Side-chain preferences of a minibinder against a bacterial kinase

The target was a bifunctional hydroxymethylpyrimidine kinase/phosphomethylpyrimidine kinase from the Brucella/Ochrobactrum group, possibly represented by a single domain. Its site comprised several strands, their adjoining loops and one face of a helix, which a 78-residue minibinder met mainly through its first helix and first strand. All structures and outcomes described here are model predictions, plausible but untested by experiment.

Target sequence: MIETSRYIVSGYLGSRANGDVVAAFVERARQINSDIIYICDPVMGDSNLGVFVADQVVECICNELVPLAGVLTPYQFEVRLIARGQPWNWTQLDATVRQIQMLRNARLVVTGCTLDHTPNGSLENIVFEEDLLQTFRQLALR

Starting binder sequence: DILDLLRMLKEVFKEIARRGFEAVVLAKFDDDKSLRIIVFLNNGGKLEFYYSGVDEDDAEEIIEEIIEKIKKEREKSQ

The two are predicted to dock like this:
Amino acid sequence: MIETSRYIVSGYLGSRANGDVVAAFVERARQINSDIIYICDPVMGDSNLGVFVADQVVECICNELVPLAGVLTPYQFEVRLIARGQPWNWTQLDATVRQIQMLRNARLVVTGCTLDHTPNGSLENIVFEEDLLQTFRQLALR
Amino acid sequence: DILDLLRMLKEVFKEIARRGFEAVVLAKFDDDKSLRIIVFLNNGGKLEFYYSGVDEDDAEEIIEEIIEKIKKEREKSQ
């Protein structure tokens, strides 16, 4: 049967070798549907728990999967792992995301942000590209 | 909408990662019509889960179903 899904999201790798499984899955899916969008959720950690995957998995995500993906959905914490900055305010986050998008040729949706202008008790999801992915947005409070 | 689905999936992936299973978890979907979660086990096994109409409130249920099935499948592999 021909698969009609438009999106593939990868998120969890139990080991470094799992990167090859993801890459093969994405490649095969693109052969069936060339319009498919691969979204990498770089699950590596958060600000509360720190990094909770093996170092080899971090390296695989950052070096092997991120370059394959057109869209990334990191937590604010995980942006730091992909880039070596510490983006604690909007200006720093914007600069860091622009660097990643240039160097890695990827679009970022940064999730669960708490920045200097974010209302207390709220979170923001920030889309850094105003193209075909503009459906990615969220208001934390409604 | 798709942002809610991505947020739900991020919670699912995070909780599975915290449990440390040796597995790969992927999701496939289109414009909010269906969600398929695919698990590749390191022993070569494959699990698929199909959901429709999911939102963020469904995440815990989905997580527990995936984890329970992974555990059962590993017990069957002898």

The first trial applied R7G/E22H/D31N to the starting binder, the initial working design. Arg7 grazed target Asn125 and Gln138, Glu22 grazed target Gly14, and Asp31 formed a salt bridge with target Arg6. When it came to these substitutions, predicted binding stayed about where it was, and they were not kept. His22 packed on Gly14, while Gly7 and Asn31 made no steady contact, suggesting that the salt bridge was dispensable or its loss offset.

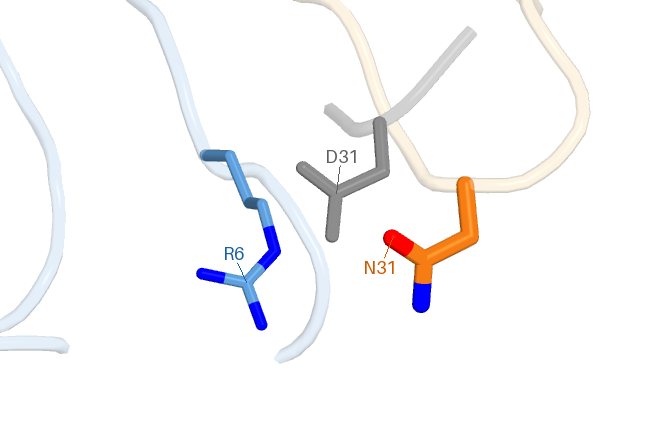
D31N near target Arg6, with the old binder laid onto the new pose, the old side chain gray, the new one orange and target residues blue. Each close-up shows one of several predicted models, with close polar atoms joined by dashes; a bond that most other predictions lack is treated as absent in the text.

In I16L/F29L, helical Ile16 had packed on target Tyr12, and strand residue Phe29 on target Tyr7 and Val9. The variant lost predicted affinity. Leu16 only brushed Tyr12, while Leu29 lost Val9 and a backbone hydrogen bond to target Arg6. Poorer hydrophobic coverage at either position could have been responsible.

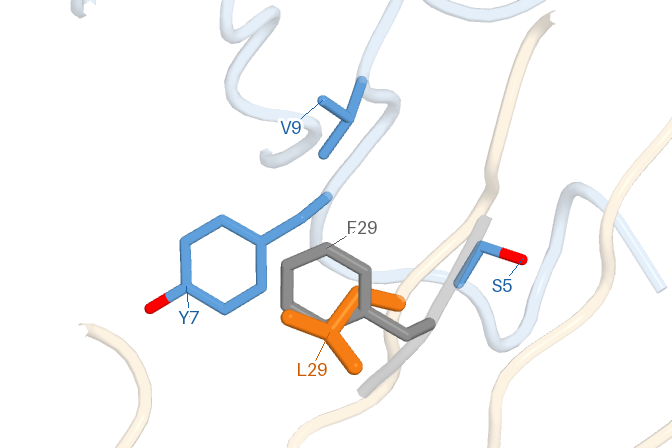
F29L beside target Ser5, Tyr7 and Val9.

The next trial was L6Q/K10Y/N42E. Leu6 lay lightly against a hydrophobic patch including target Val9 and Ile39, Lys10 formed salt bridges with target Asp41 and Glu78, and loop residue Asn42 hydrogen-bonded to target Asn18. According to the prediction, the substitutions made the binder far worse at holding the target. No reliable pose emerged, although removing a positive charge from between two acids was one plausible cause.

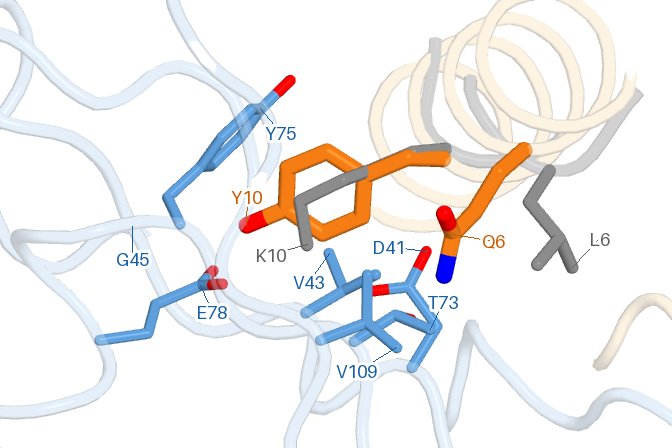
K10Y and L6Q laid onto the earlier design's pose, near target Asp41, Thr73, Tyr75 and Glu78.

L6N/F13W/F29L changed Leu6 and Phe29 again, along with helical Phe13, which rested on target Val9, Ser10, Gly11, Asp41 and Val43. This sequence was predicted to bind much more loosely. Its placement was uncertain, so crowding by tryptophan, a polar group at position 6 and the smaller Leu29 all remained possible explanations.

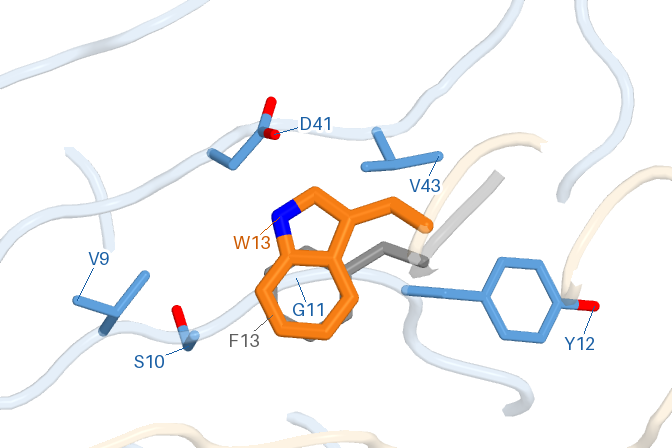
F13W among target Val9, Ser10, Gly11, Asp41 and Val43.

L26A shortened a leucine in the first strand that packed on target Ser10, Val22 and Phe25. On assessment, the variant underperformed the working design in predicted binding. The model could not place it with confidence, but a methyl group probably filled too little of the space between the target's strand and helix.

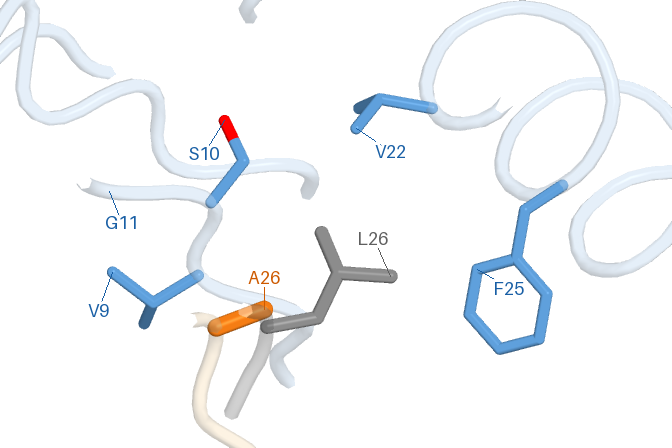
L26A facing target Ser10, Val22 and Phe25.

L3E/L26I/F29V altered Leu26 and Phe29 together with Leu3, which packed on target Phe136. Predicted binding got worse, and no dependable pose was found. Two β-branched side chains may have fitted poorly, or glutamate may have been unsuited to its aromatic neighbour.

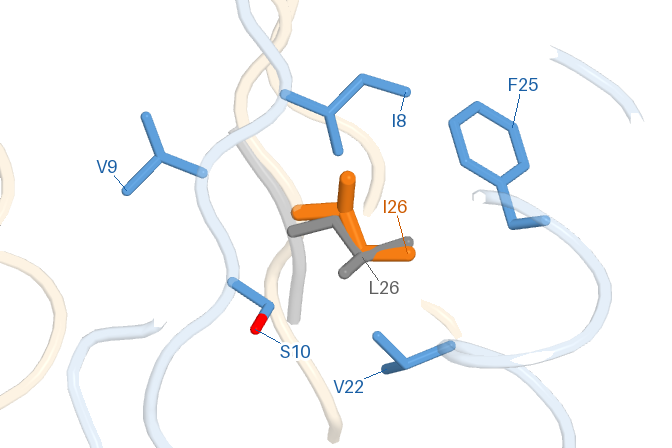
L26I near target Ile8, Ser10, Val22 and Phe25.

I2V/F13W/F40H revisited Phe13 and changed Ile2, which touched target Tyr7 and Phe136, and second-strand Phe40, which covered target Val21 and Phe25. The variant was computed to lose affinity, and its position on the target was unresolved. Tryptophan at position 13 had now accompanied two declines, though the shorter valine and more polar histidine could also have contributed.

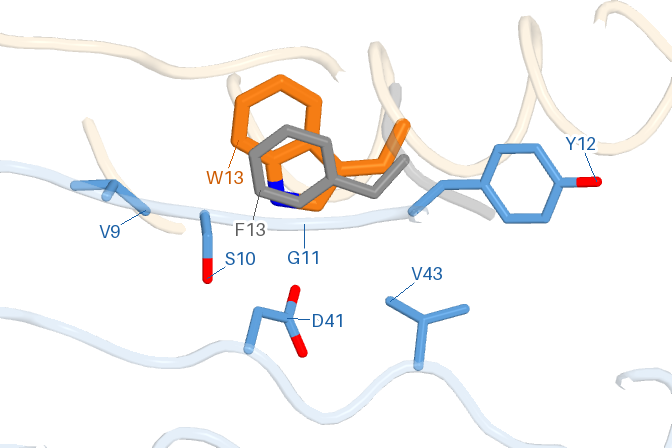
F13W beside target Val9, Gly11, Tyr12 and Val43.

R7L/A23V replaced the lightly engaged Arg7 in the helix and Ala23 in a loop, whose backbone hydrogen-bonded to target Gly14. The prediction was that the pair made the binder better at holding the target, and it became the working design. Leu7 packed on target Thr111 and Asn125, and Val23 on target Tyr12. This added nonpolar contact apparently outweighed the loss of hydrogen bonds from binder positions 23 and 42 and of the salt bridge between Lys10 and target Glu78.

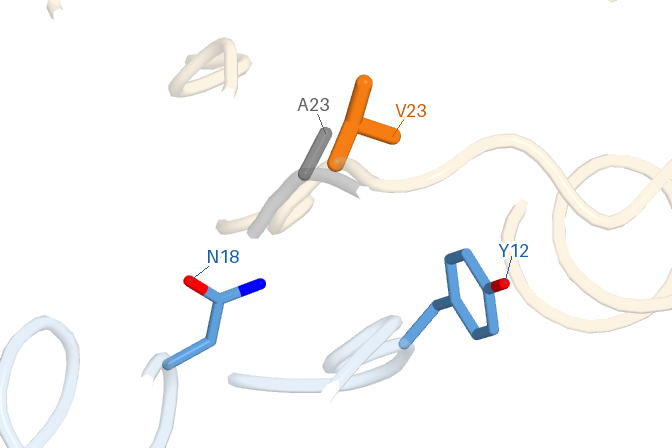
A23V near target Tyr12 and Asn18.

F29W enlarged the ring lying on target Tyr7 and Val9. The sequence containing it was expected to bind with essentially unchanged tightness, and Phe29 was retained. Tryptophan preserved the backbone hydrogen bonds and also reached target Ile39, so the site seemed to accommodate a larger aromatic without rewarding it.

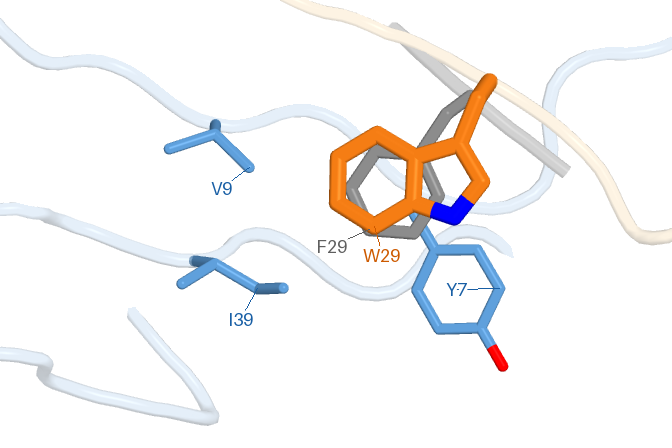
F29W against target Tyr7, Val9 and Ile39.

K28R exchanged a strand lysine that packed on target Ser5 and Phe25. When assessed, it outperformed the working design in predicted binding and was carried forward. Arg28 hydrogen-bonded to the backbone of target Glu3 and Ser5 and extended its packing to Glu3 and Ile8. Since the charge was unchanged, the gain probably came from the reach and broad guanidinium group of arginine.

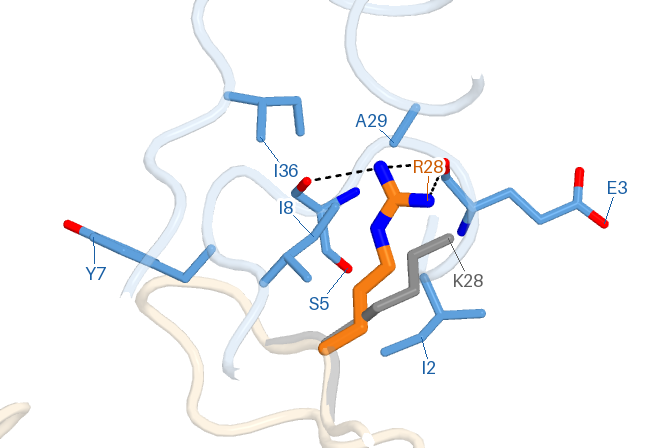
K28R among target Glu3, Ser5, Tyr7 and Ile8.

F13Y/E22Q/V24G followed. Phe13 lay over target Val9 through Gly11 and Asp41, Glu22 touched target Ser15, and Val24 packed on target Leu13. With these substitutions predicted binding got better, and all three entered the working design. Tyr13 hydrogen-bonded to the backbone of target Val9 and packed on Val43, while Gln22 and Gly24 made only glancing contacts and Arg28 lost its backbone hydrogen bonds. The new hydroxyl offered an explanation, but so did a resettling of the loop, as the backbone of binder Val23 now bonded to target Asn18.

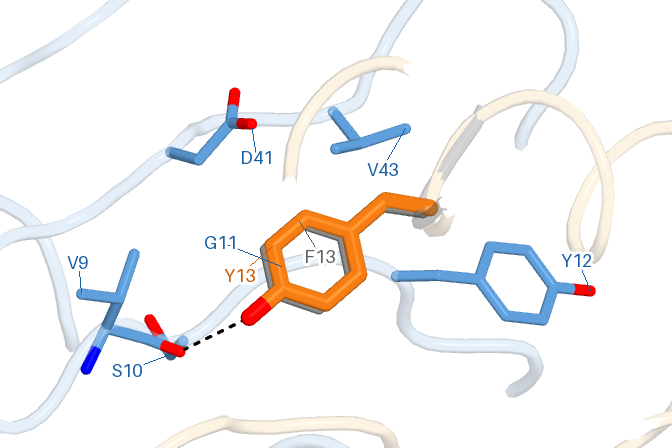
F13Y over target Val9, Ser10, Gly11, Asp41 and Val43.

L26G removed the side chain that now packed on target Ile8, Ser10, Val22 and Phe25. The variant lost predicted affinity. Gly26 merely skimmed the target strand, and binder Tyr13 lost its hydrogen bond to Val9. As with alanine, an unfilled space was the likely cost, perhaps compounded by a more flexible strand.

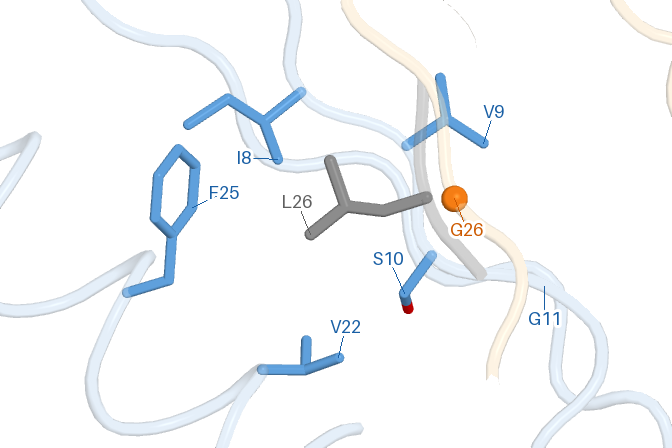
L26G opposite target Ile8, Ser10, Val22 and Phe25.

Y13T/D30L replaced the tyrosine spanning the target's strands and Asp30, which touched target Ser5. According to the model, the binder became worse at holding the target. Thr13 hydrogen-bonded to the backbone of target Tyr12 but packed only on Gly11, and Leu30 scarcely reached Ser5. The new bond probably could not replace the ring's broad contact, although the two substitutions were not separated.

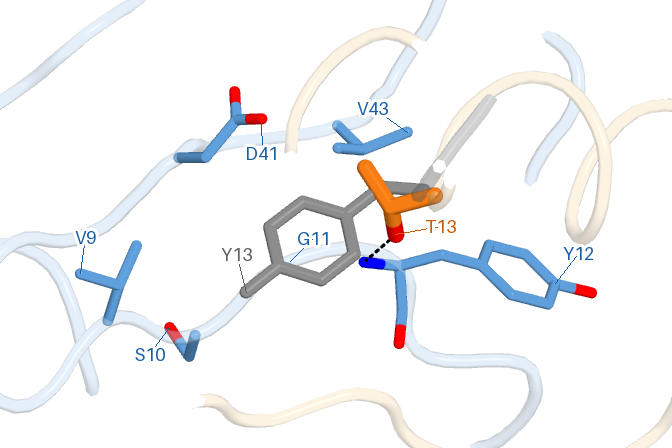
Y13T near target Val9, Gly11, Tyr12 and Val43.

I16Y/R28K changed Ile16, on target Tyr12, and reverted Arg28, on target Ile8 and Phe25. This sequence was predicted to bind far more loosely. Tyr16 still packed on Tyr12, and Lys28 formed a salt bridge with target Glu3 but left Ile8. Binder Lys10, Leu26 and Phe40 each lost a contact, though Lys10 regained target Glu78. The result agreed with the earlier advantage of arginine, but the contacts did not readily explain its size.

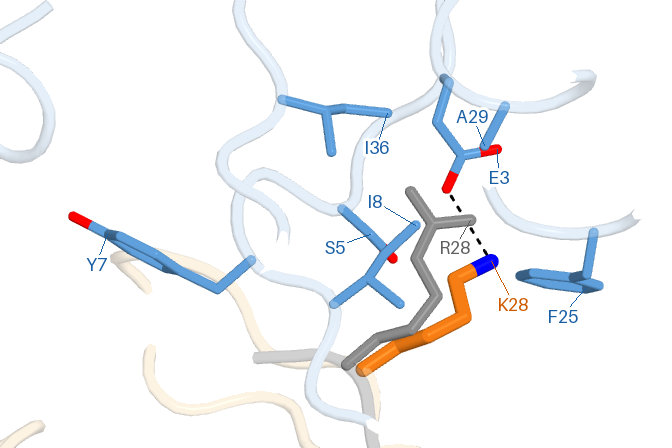
R28K beside target Glu3, Ser5, Ile8 and Phe25.

L6W/K14N altered two helical residues: Leu6, now packed on target Val9 and Ile39, and Lys14, which formed a salt bridge with target Asp46 and lay on Tyr75. In predicted binding, the variant fell far below the working design. Trp6 packed on target Thr73 and Thr111 instead, binder Lys10 lost its hydrogen bond to Thr111, and Asn14 hydrogen-bonded to Tyr75 with no salt bridge. Either misplaced bulk or lost charge pairing could have been responsible.

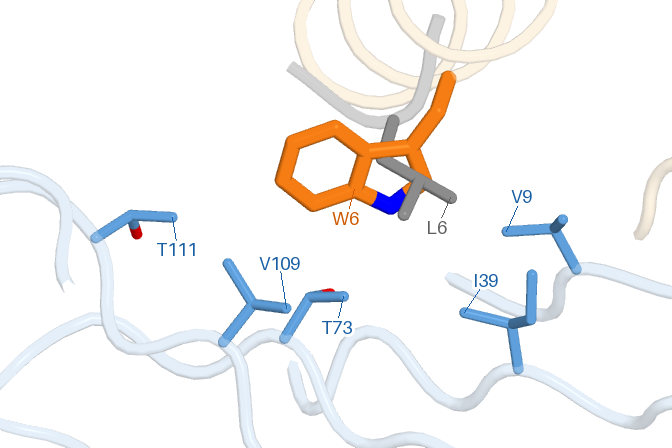
L6W among target Val9, Ile39, Thr73 and Thr111.

L26F placed a ring where leucine met target Ile8, Ser10, Val22 and Phe25. Predicted binding got much worse. Phe26 kept those partners and added Val9, but binder Tyr13 lost its hydrogen bond and its packing on Ser10, and Arg28 left Ile8. Alongside the smaller replacements, this suggested a space fitted to leucine, where extra bulk disturbed neighbouring contacts.

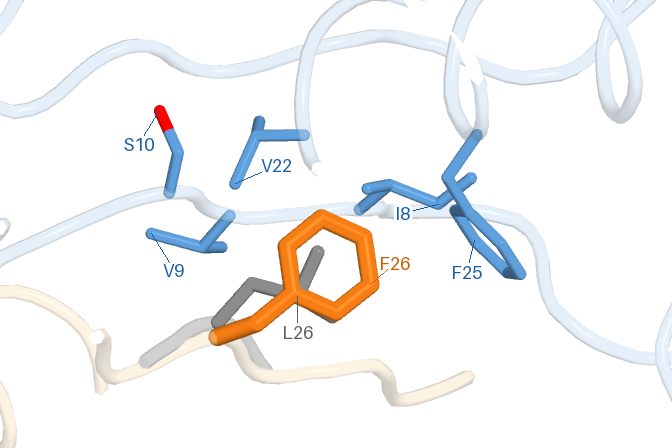
L26F against target Ile8, Val9, Ser10, Val22 and Phe25.

The best design overall carried R7L/F13Y/E22Q/A23V/V24G/K28R. It had a confidently modelled interface and was predicted to bind far better than the starting binder.

Final binder sequence: DILDLLLMLKEVYKEIARRGFQVGVLARFDDDKSLRIIVFLNNGGKLEFYYSGVDEDDAEEIIEEIIEKIKKEREKSQ

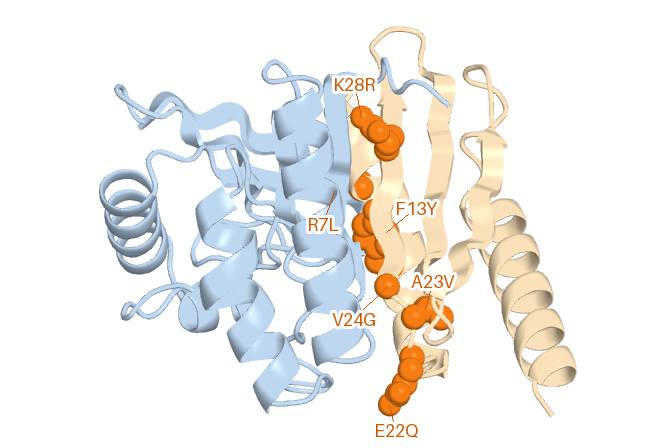
The whole final complex, with the target pale blue, the binder pale orange and side chains that differ from the start as orange spheres.

The predictions favored a binder whose first strand paired, through the backbones of residues 25, 27 and 29, with the target segment from Arg6 to Tyr12. Single substitutions gave the clearest guidance: leucine at binder position 26 against target Val22 and Phe25, arginine over lysine at 28, and either phenylalanine or tryptophan at 29 over target Tyr7 and Val9.

Combined substitutions gave more tentative support to tyrosine at binder position 13, leucine at 6 and 7, isoleucine at 16 and valine at 23, the last two packing on target Tyr12. The best design also retained Phe40 against the target helix, and Lys10 and Lys14 opposite target Asp41 and Asp46. The predictions disfavored shrinking or enlarging Leu26 and, less certainly, polar or bulky residues at 6, tryptophan or threonine at 13, smaller aliphatic residues at 29 and removal of either helical lysine at 10 or 14. Overall, they favored side chains sized to preserve their neighbours' contacts over those that simply touched more of the target.